Interviewer: The target is the purine-binding chemotaxis protein CheW from Sphaerotilus: MPDPAHQYLRFALGLGRYTVDLARVKEILEIGPLTPVPMMPSFVRGVMNLRGAVVPVIDLGDRLGLGVASIGRRSCIVMVDLAVQTRDELPPMGVLVDAVDEVVDARAADHEPVPPLGTEVDPRYLRSLVRVRGVATPELDLPAVLDPAALAHAMVASTCRR

The starting nanobody, numbered sequentially, is: QVQLQESGGGSVQAGGSLRLSCVASGSLSSLLFLDWYRQAPGKQRELVAGINRGGYIDYGDFVKGRFTISRDNAKNTVYLQMDSLKPEDTAVYYCAAEAFASRVDLKEYWGHGTQVTVSS

In silico complex, binder last:
């Protein structure tokens, strides 16, 4: 039997819509209080306590160069799992989004390659374009966006620039 | 499943006040938003105010400081205090919620509405 259609979470960052592989989504949480972390880039919005664990929250739009999120009533934290390979323990991370829309189904035929130009987000952060009801919607490559080494480099660059 | 029950509607003279309540019951652990909408005859339904569990609030443009939304998380209740009421505020006011039916499957729930009538 062929596999069923793959599922994606569609959400808002600013005026744009984006998707991620639903397999990377652990849960979706309401935005609550965040504890700021000094000396961090703006896209590290803070940390939260999730069932006793300290979980970092990344301002996803800011990380992608779309601007610092304005938190409102529809803001959510999408808890993501980046543990693809065997690492001892990679704690989950939260990403702040402006709203969560829906889960969409897409098959291979609904995917398009990322164009080399014309995307608002740097193509290195995109896996594909997923056609949702006729509209090509970017799919984020969460491992590329949230790579610990890339985030660590951004933190060093931000501190030095200050 | 989430069930919403509005109360507090009625008739009042212009300049008066009303307090609407909406009690949510059922499977509430995934409830994200509790909102008030209104619909006047022949008009589209419009947001009056919305509030999430963390206390973040949006108001419709027409509110202009006259209404206040608040939420009692322990009672799963949202309130709409409506002051300085105008005849233009006459409408059916609906409570609405969004909640997860599963891990990521969002569903909308609506109350049956409560009539607010502002005379003169």
């Amino acid at each position: 039997m062929p596999d069923p259609a793959h599922q994606y979470l569609r959400f808002a960052l600013g005026l744009g819509r984006y998707t991620v592989d639903l397999a990377r989504v652990k849960e979706i949480l309401e935005i609550g209080p965040l504890t700021p972390v000094p000396m961090m880039p703006s896209f590290v919005r803070g940390v939260m306590n999730l069932r006793g664990a300290v979980v970092p929250v990344i301002d996803l739009g800011d990380r992608l160069g779309l601007g610092v999120a304005s938190i409102g009533r529809r803001s959510c934290i999408v808890m993501v799992d980046l543990a693809v390979q065997t690492r001892d323990e990679l704690p989950p991370m939260g990403v702040l989004v402006d709203a969560v829309d829906e889960v969409v189904d897409a098959r291979a035929a609904d995917h398009e390659p990322v164009p080399p130009l014309g995307t608002e987000v740097d193509p290195r952060y995109l896996r594909s374009l997923v056609r949702v009801r006729g509209v090509a919607t970017p799919e984020l490559d969460l491992p590329a966006v949230l790579d610990p080494a890339a985030l660590a480099h951004a933190m060093v660059a931000s501190t030095c620039r200050r | 499943q989430v069930q919403l029950q509005e109360s507090g509607g009625g008739s009042v003279q212009a300049g008066g006040s009303l307090r609407l309540s909406c009690v949510a019951s059922g499977s509430l652990s995934s409830l994200l938003f509790l909102d008030w909408y209104r619909q006047a005859p022949g008009k589209q339904r419009e947001l009056v105010a919305g509030i999430n569990r963390g206390g973040y609030i949006d108001y419709g443009d027409f509110v202009k400081g006259r209404f206040t939304i608040s939420r009692d998380n322990a009672k799963n209740t949202v309130y709409l205090q409506m002051d300085s009421l105008k005849p233009e505020d006459t409408a059916v006011y609906y409570c609405a919620a969004e909640a997860f039916a599963s891990r990521v499957d969002l569903k909308e729930y609506w109350g049956h509405g409560t009539q607010v009538t502002v005379s003169s």

Designer: Every structure and outcome here comes from a prediction model, with no binding measured.

Interviewer: The binder's Leu32, in CDR1, rests against the target's Glu30. What does Leu32Arg do?

Designer: It is superior by the score and becomes the parent. Arginine keeps that contact, adds a salt bridge to Glu30 and hydrogen-bonds to the target backbone at Arg74 and Ser75. Its long, charged side chain probably satisfies polar groups that leucine cannot.

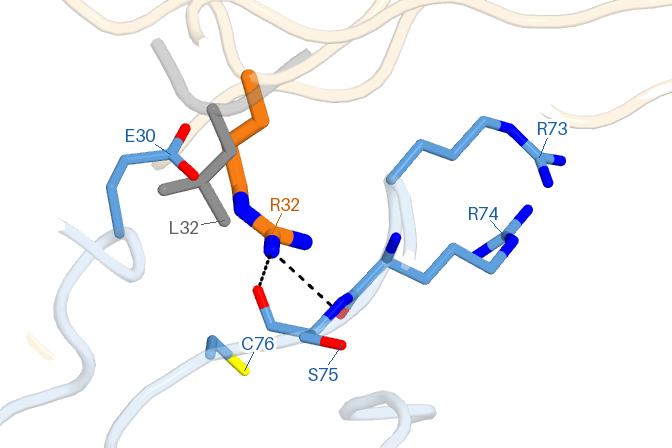
Leu32Arg near the target's Glu30, Arg74 and Ser75, with the old side chain gray, the new one orange and target residues blue. Throughout, dashed lines are the polar contacts of just the one model drawn; the discussion ignores those that don't recur across predictions.

Interviewer: Asp35, also in CDR1, forms a salt bridge with the target's Arg73. What about Asp35Phe?

Designer: That is predicted to be severely damaging, and the model cannot place the binder reliably. A bulky ring presumably crowds Arg73 while depriving it of a countercharge.

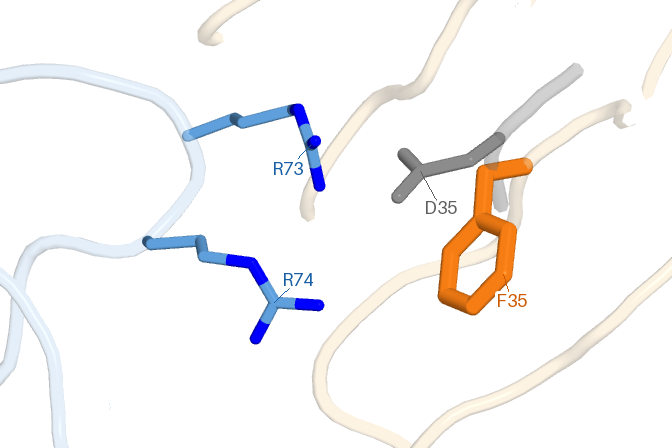
Asp35Phe with the target's Arg73 and Arg74.

Interviewer: In CDR2, Asp58 lies against that same arginine, pairing with its charge and hydrogen-bonding to its backbone. And Asp58Leu?

Designer: The variant is far inferior by the score, again without a dependable pose. Leucine is similar in size but can make neither polar interaction, suggesting that Arg73 needs both aspartates.

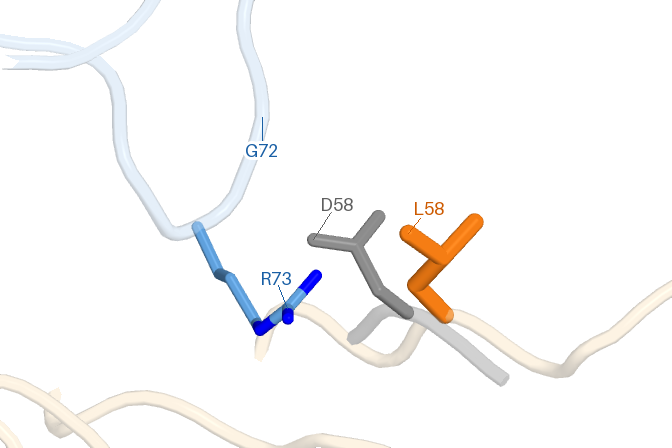
Asp58Leu with the target's Gly72 and Arg73.

Interviewer: Val104, in CDR3, touches the target's Leu22 and Val25. How does Val104His fare?

Designer: It is predicted to be harmful. Histidine keeps Leu22 but loses Val25, and the salt bridge from the binder's Glu98 to the target's Arg74 disappears. This hydrophobic patch may suit a compact, nonpolar side chain.

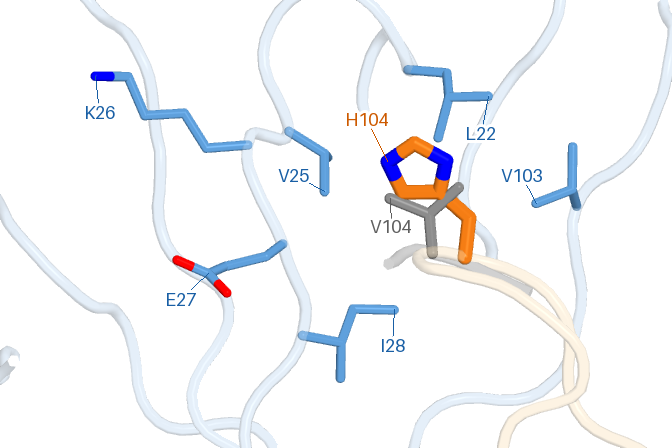
Val104His with target residues including Leu22 and Val25.

Interviewer: Consider Arg32Lys+Phe33Leu+Arg103Gly. Arg32 holds Glu30 and the nearby backbone, Phe33 leans on Arg74, and CDR3's Arg103 runs along the target from Val25 to Ile28, making backbone hydrogen bonds.

Designer: Together they are inferior by the score. Lys32 touches Glu30 without the salt bridge or hydrogen bonds, Leu33 contacts Arg73 and Arg74, and Gly103 has no lasting contact. The missing polar bonds could explain it, but no single substitution can be blamed.

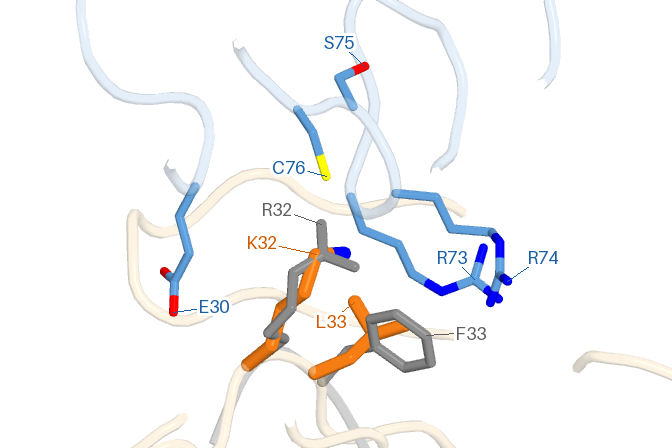
Arg32Lys+Phe33Leu with target residues including Glu30, Arg73 and Arg74.

Interviewer: What if only Arg103, with its bonds to Val25, Lys26 and Ile28, changes, as Arg103Phe?

Designer: The prediction is that it is damaging. The ring lies against Val25, Lys26 and Glu27, but the hydrogen bonds are gone. Covering this strand edge apparently does not replace bonding to it.

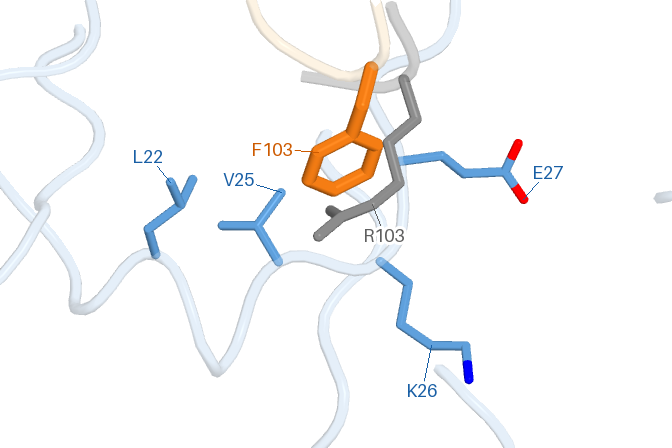
Arg103Phe with the target's Leu22, Val25, Lys26 and Glu27.

Interviewer: Then take Phe33Val+Gly50Ser+Arg103Thr. Phe33 contacts Arg74, Gly50 in CDR2 only grazes Arg73, and Arg103 follows that strand edge.

Designer: This combination is predicted to be harmful. Val33 hardly reaches either target arginine, while Ser50 presses against Arg73 and Asp58 loses its backbone bond there. Thr103 keeps the bond to Ile28 but not those to Val25 and Lys26. Either loss might matter.

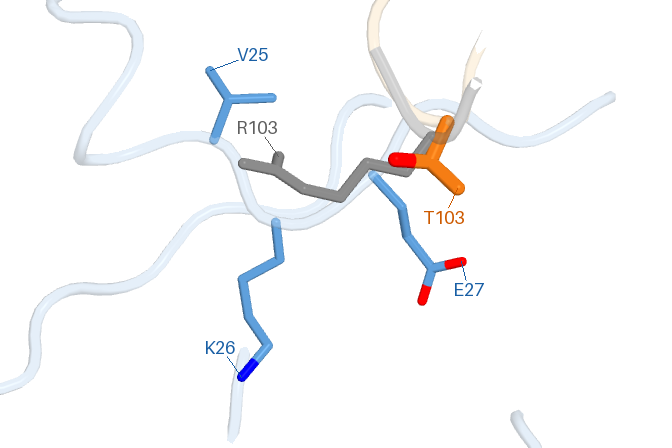
Arg103Thr with the target's Val25, Lys26 and Glu27.

Interviewer: And Phe33Val alone, replacing the ring beside Arg74?

Designer: It is far superior by the score, so the parent now carries Arg32 and Val33. Valine packs against Arg73, as does Asp35, and the binder's framework Tyr37 gains a hydrogen bond to it. Removing the ring probably lets Arg73 settle in more closely. The preceding variant therefore seems to suffer from Ser50, Thr103 or both.

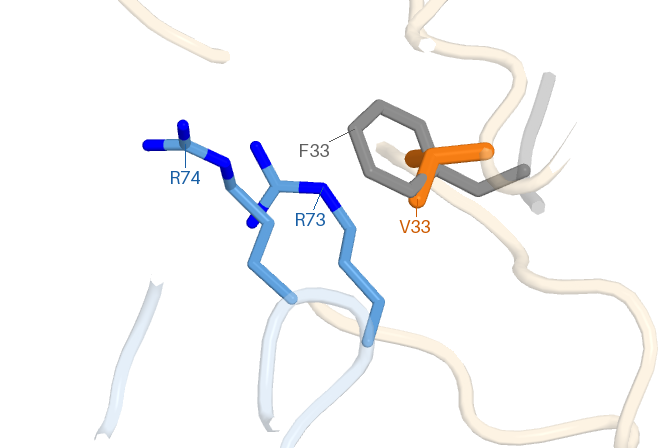
Phe33Val with the target's Arg73 and Arg74.

Interviewer: Asn52, in CDR2, touches Arg73 and hydrogen-bonds to its backbone. What happens with Asn52Val?

Designer: It is predicted to be very damaging. Valine still touches Arg73 but cannot form the hydrogen bond, and Asp58 loses its own backbone bond too. The amide likely helps hold this target loop in position.

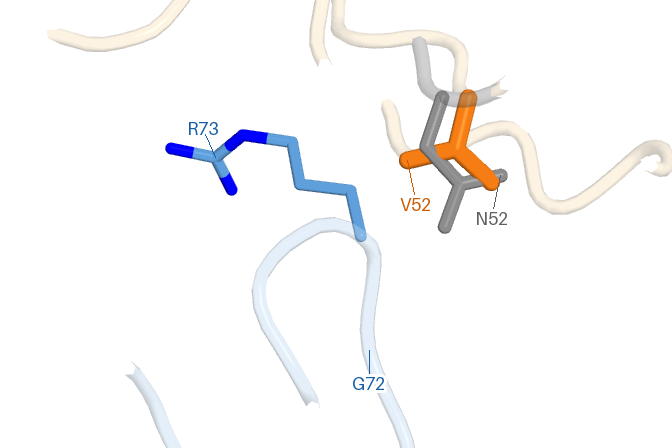
Asn52Val with the target's Gly72 and Arg73.

Interviewer: Asp105, in CDR3, contacts the target's Val103 and bonds to its backbone. How about Asp105Ala?

Designer: That is predicted to be tolerated, with little change, and the parent stays. Alanine merely brushes Ile28 and Val103, so the aspartate's bond seems dispensable.

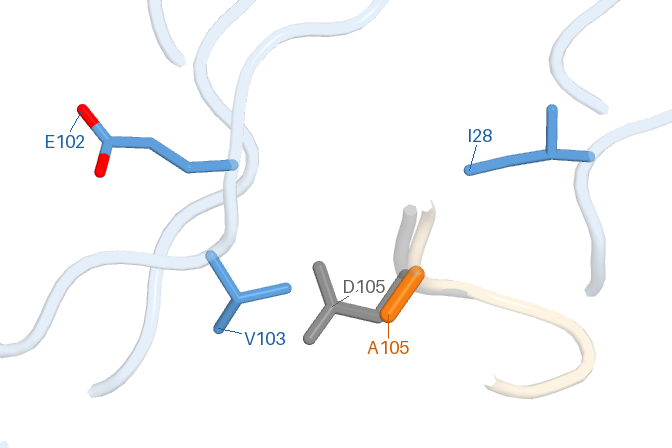
Asp105Ala with the target's Ile28, Glu102 and Val103.

Interviewer: What of Val33Ala+Asp35Met+Tyr56Ala? Val33 and Asp35 both meet Arg73, while Tyr56 in CDR2 covers Ile71, Gly72 and Arg73.

Designer: By the score it is far inferior, and no trustworthy pose emerges. Losing a countercharge and two packing side chains plausibly dismantles the site around Arg73, though their shares cannot be separated.

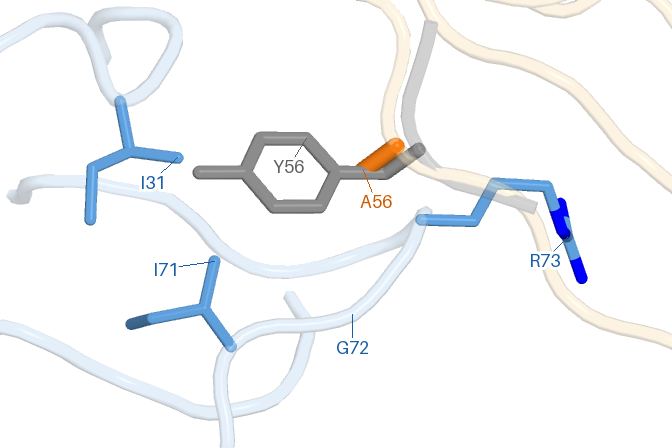
Tyr56Ala with the target's Ile31, Ile71, Gly72 and Arg73.

Interviewer: In Gly54Gln+Asp105Ile+Lys107Glu, Asp105 starts out bonded to Val103, while Gly54 in CDR2 and Lys107 in CDR3 make no persistent target contact. What is the result?

Designer: The set is predicted to be advantageous, and all three join the parent. Gln54 reaches Glu30, Ile105 scarcely touches Val103, and Glu107 stays clear of the target. The salt bridge to Glu30 passes from Arg32 to the binder's Arg53, and Arg32 now lies against Arg74. Fuller enclosure of Glu30 may be the reason, but none of the three is tested alone.

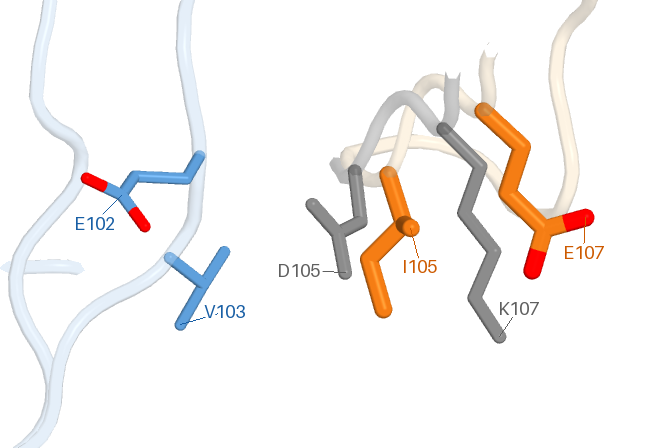
Asp105Ile+Lys107Glu with the target's Glu102 and Val103.

Interviewer: Glu108, in CDR3, has no regular partner on the target. Does Glu108Asp matter?

Designer: It is predicted to be harmless, about level with the parent, and is not kept. Aspartate preserves the charge and only skims Arg74, as might be expected at the interface's margin.

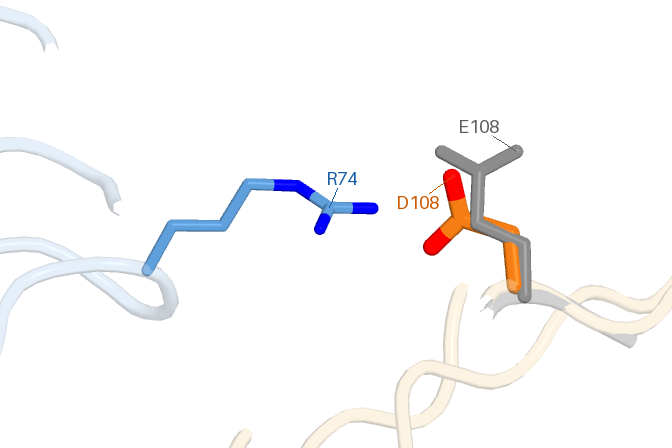
Glu108Asp with the target's Arg74.

Interviewer: Phe100, in CDR3, sits against the target's Ile28 and Glu30. And Phe100Gln?

Designer: The score is essentially unchanged, so phenylalanine stays. Glutamine hydrogen-bonds to the backbone of Ile28, while Arg32 loses its hold on Arg74 and Ser75. The new bond may offset the losses, and Arg32's backbone bonds look less than essential here.

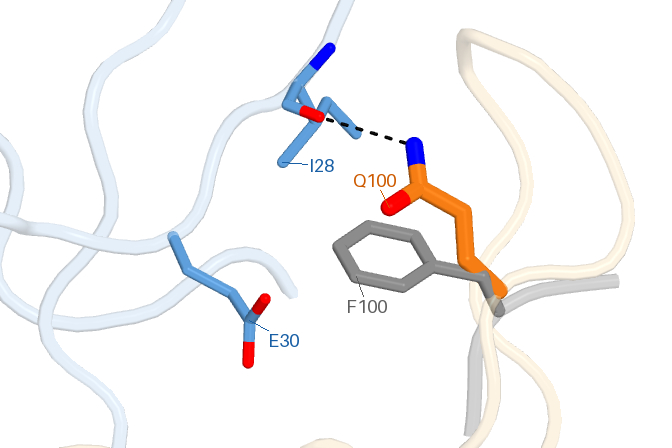
Phe100Gln with the target's Ile28 and Glu30.

Interviewer: How does Val33Ala+Tyr56Glu+Ile105Leu do? Val33 meets Arg73, Tyr56 now spans Ile31, Ile71 and Gly72, and Ile105 is just within reach of Val103.

Designer: It is predicted to be very harmful. Ala33 hardly touches Arg73, Glu56 keeps Ile71 and Gly72 but loses Ile31, and Leu105 remains marginal. A charge in place of a ring probably suits those isoleucines poorly, although the changes are entangled.

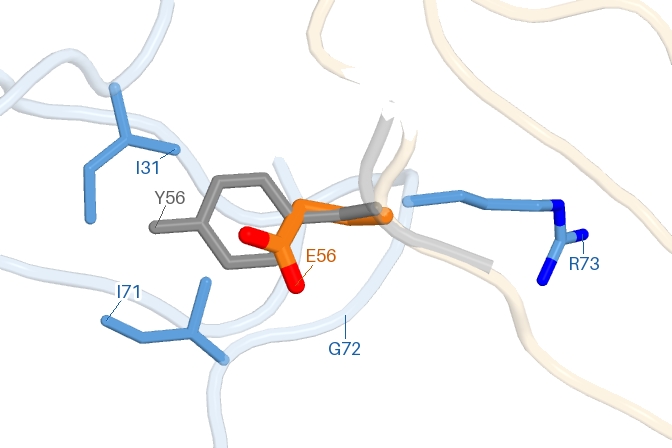
Tyr56Glu with the target's Ile31, Ile71, Gly72 and Arg73.

Interviewer: What about Val33Ala by itself, shortening the side chain against Arg73?

Designer: It is inferior by the score, though less so than the triple substitution. Alanine makes only glancing contact with Arg73, and Arg53 no longer packs against Glu30. Alanine seems too small where phenylalanine seems too large. The triple's extra cost more likely comes from Glu56 than from the conservative Leu105.

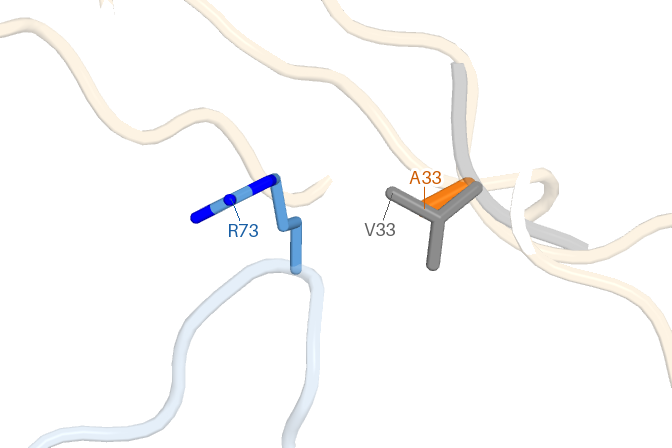
Val33Ala with the target's Arg73.

Interviewer: Which design comes out best overall?

Designer: The one carrying Leu32Arg+Phe33Val+Gly54Gln+Asp105Ile+Lys107Glu. It is far superior to the start by the score, with a confidently predicted interface: QVQLQESGGGSVQAGGSLRLSCVASGSLSSLRVLDWYRQAPGKQRELVAGINRQGYIDYGDFVKGRFTISRDNAKNTVYLQMDSLKPEDTAVYYCAAEAFASRVILEEYWGHGTQVTVSS

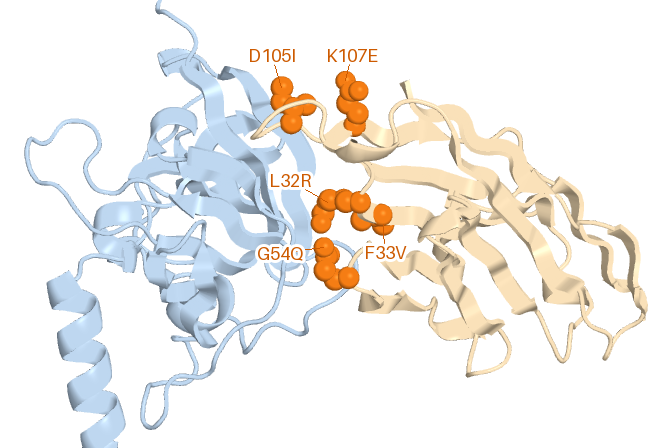
The whole final complex, with the target pale blue, the binder pale orange and side chains that differ from the start as orange spheres.

Interviewer: So what does this target want from a binder?

Designer: Above all, the predictions favor a fitted site for the target's Arg73. On the binder, that means aspartates at 35 and 58 for its charge, Asn52 for its backbone and a medium-sized valine at 33, supported by Tyr37 and Leu47 in the framework. Tyr56 covers the neighboring isoleucines, though the evidence for it comes only from combined substitutions.

Around the target's Glu30, they favor long polar side chains: Arg32, Arg53 and possibly Gln54. The binder's Glu98 pairs with Arg74, Arg103 hydrogen-bonds along the backbone from Val25 to Ile28, and a small hydrophobic residue at 104 meets Leu22. Binder positions 100, 105 and 108 appear more forgiving.

The changes to avoid are nonpolar replacements at 35, 52, 58 or 103, a ring or an alanine at 33, and histidine at 104. In these models, simply touching the target seldom makes up for losing a well-placed charge or hydrogen bond.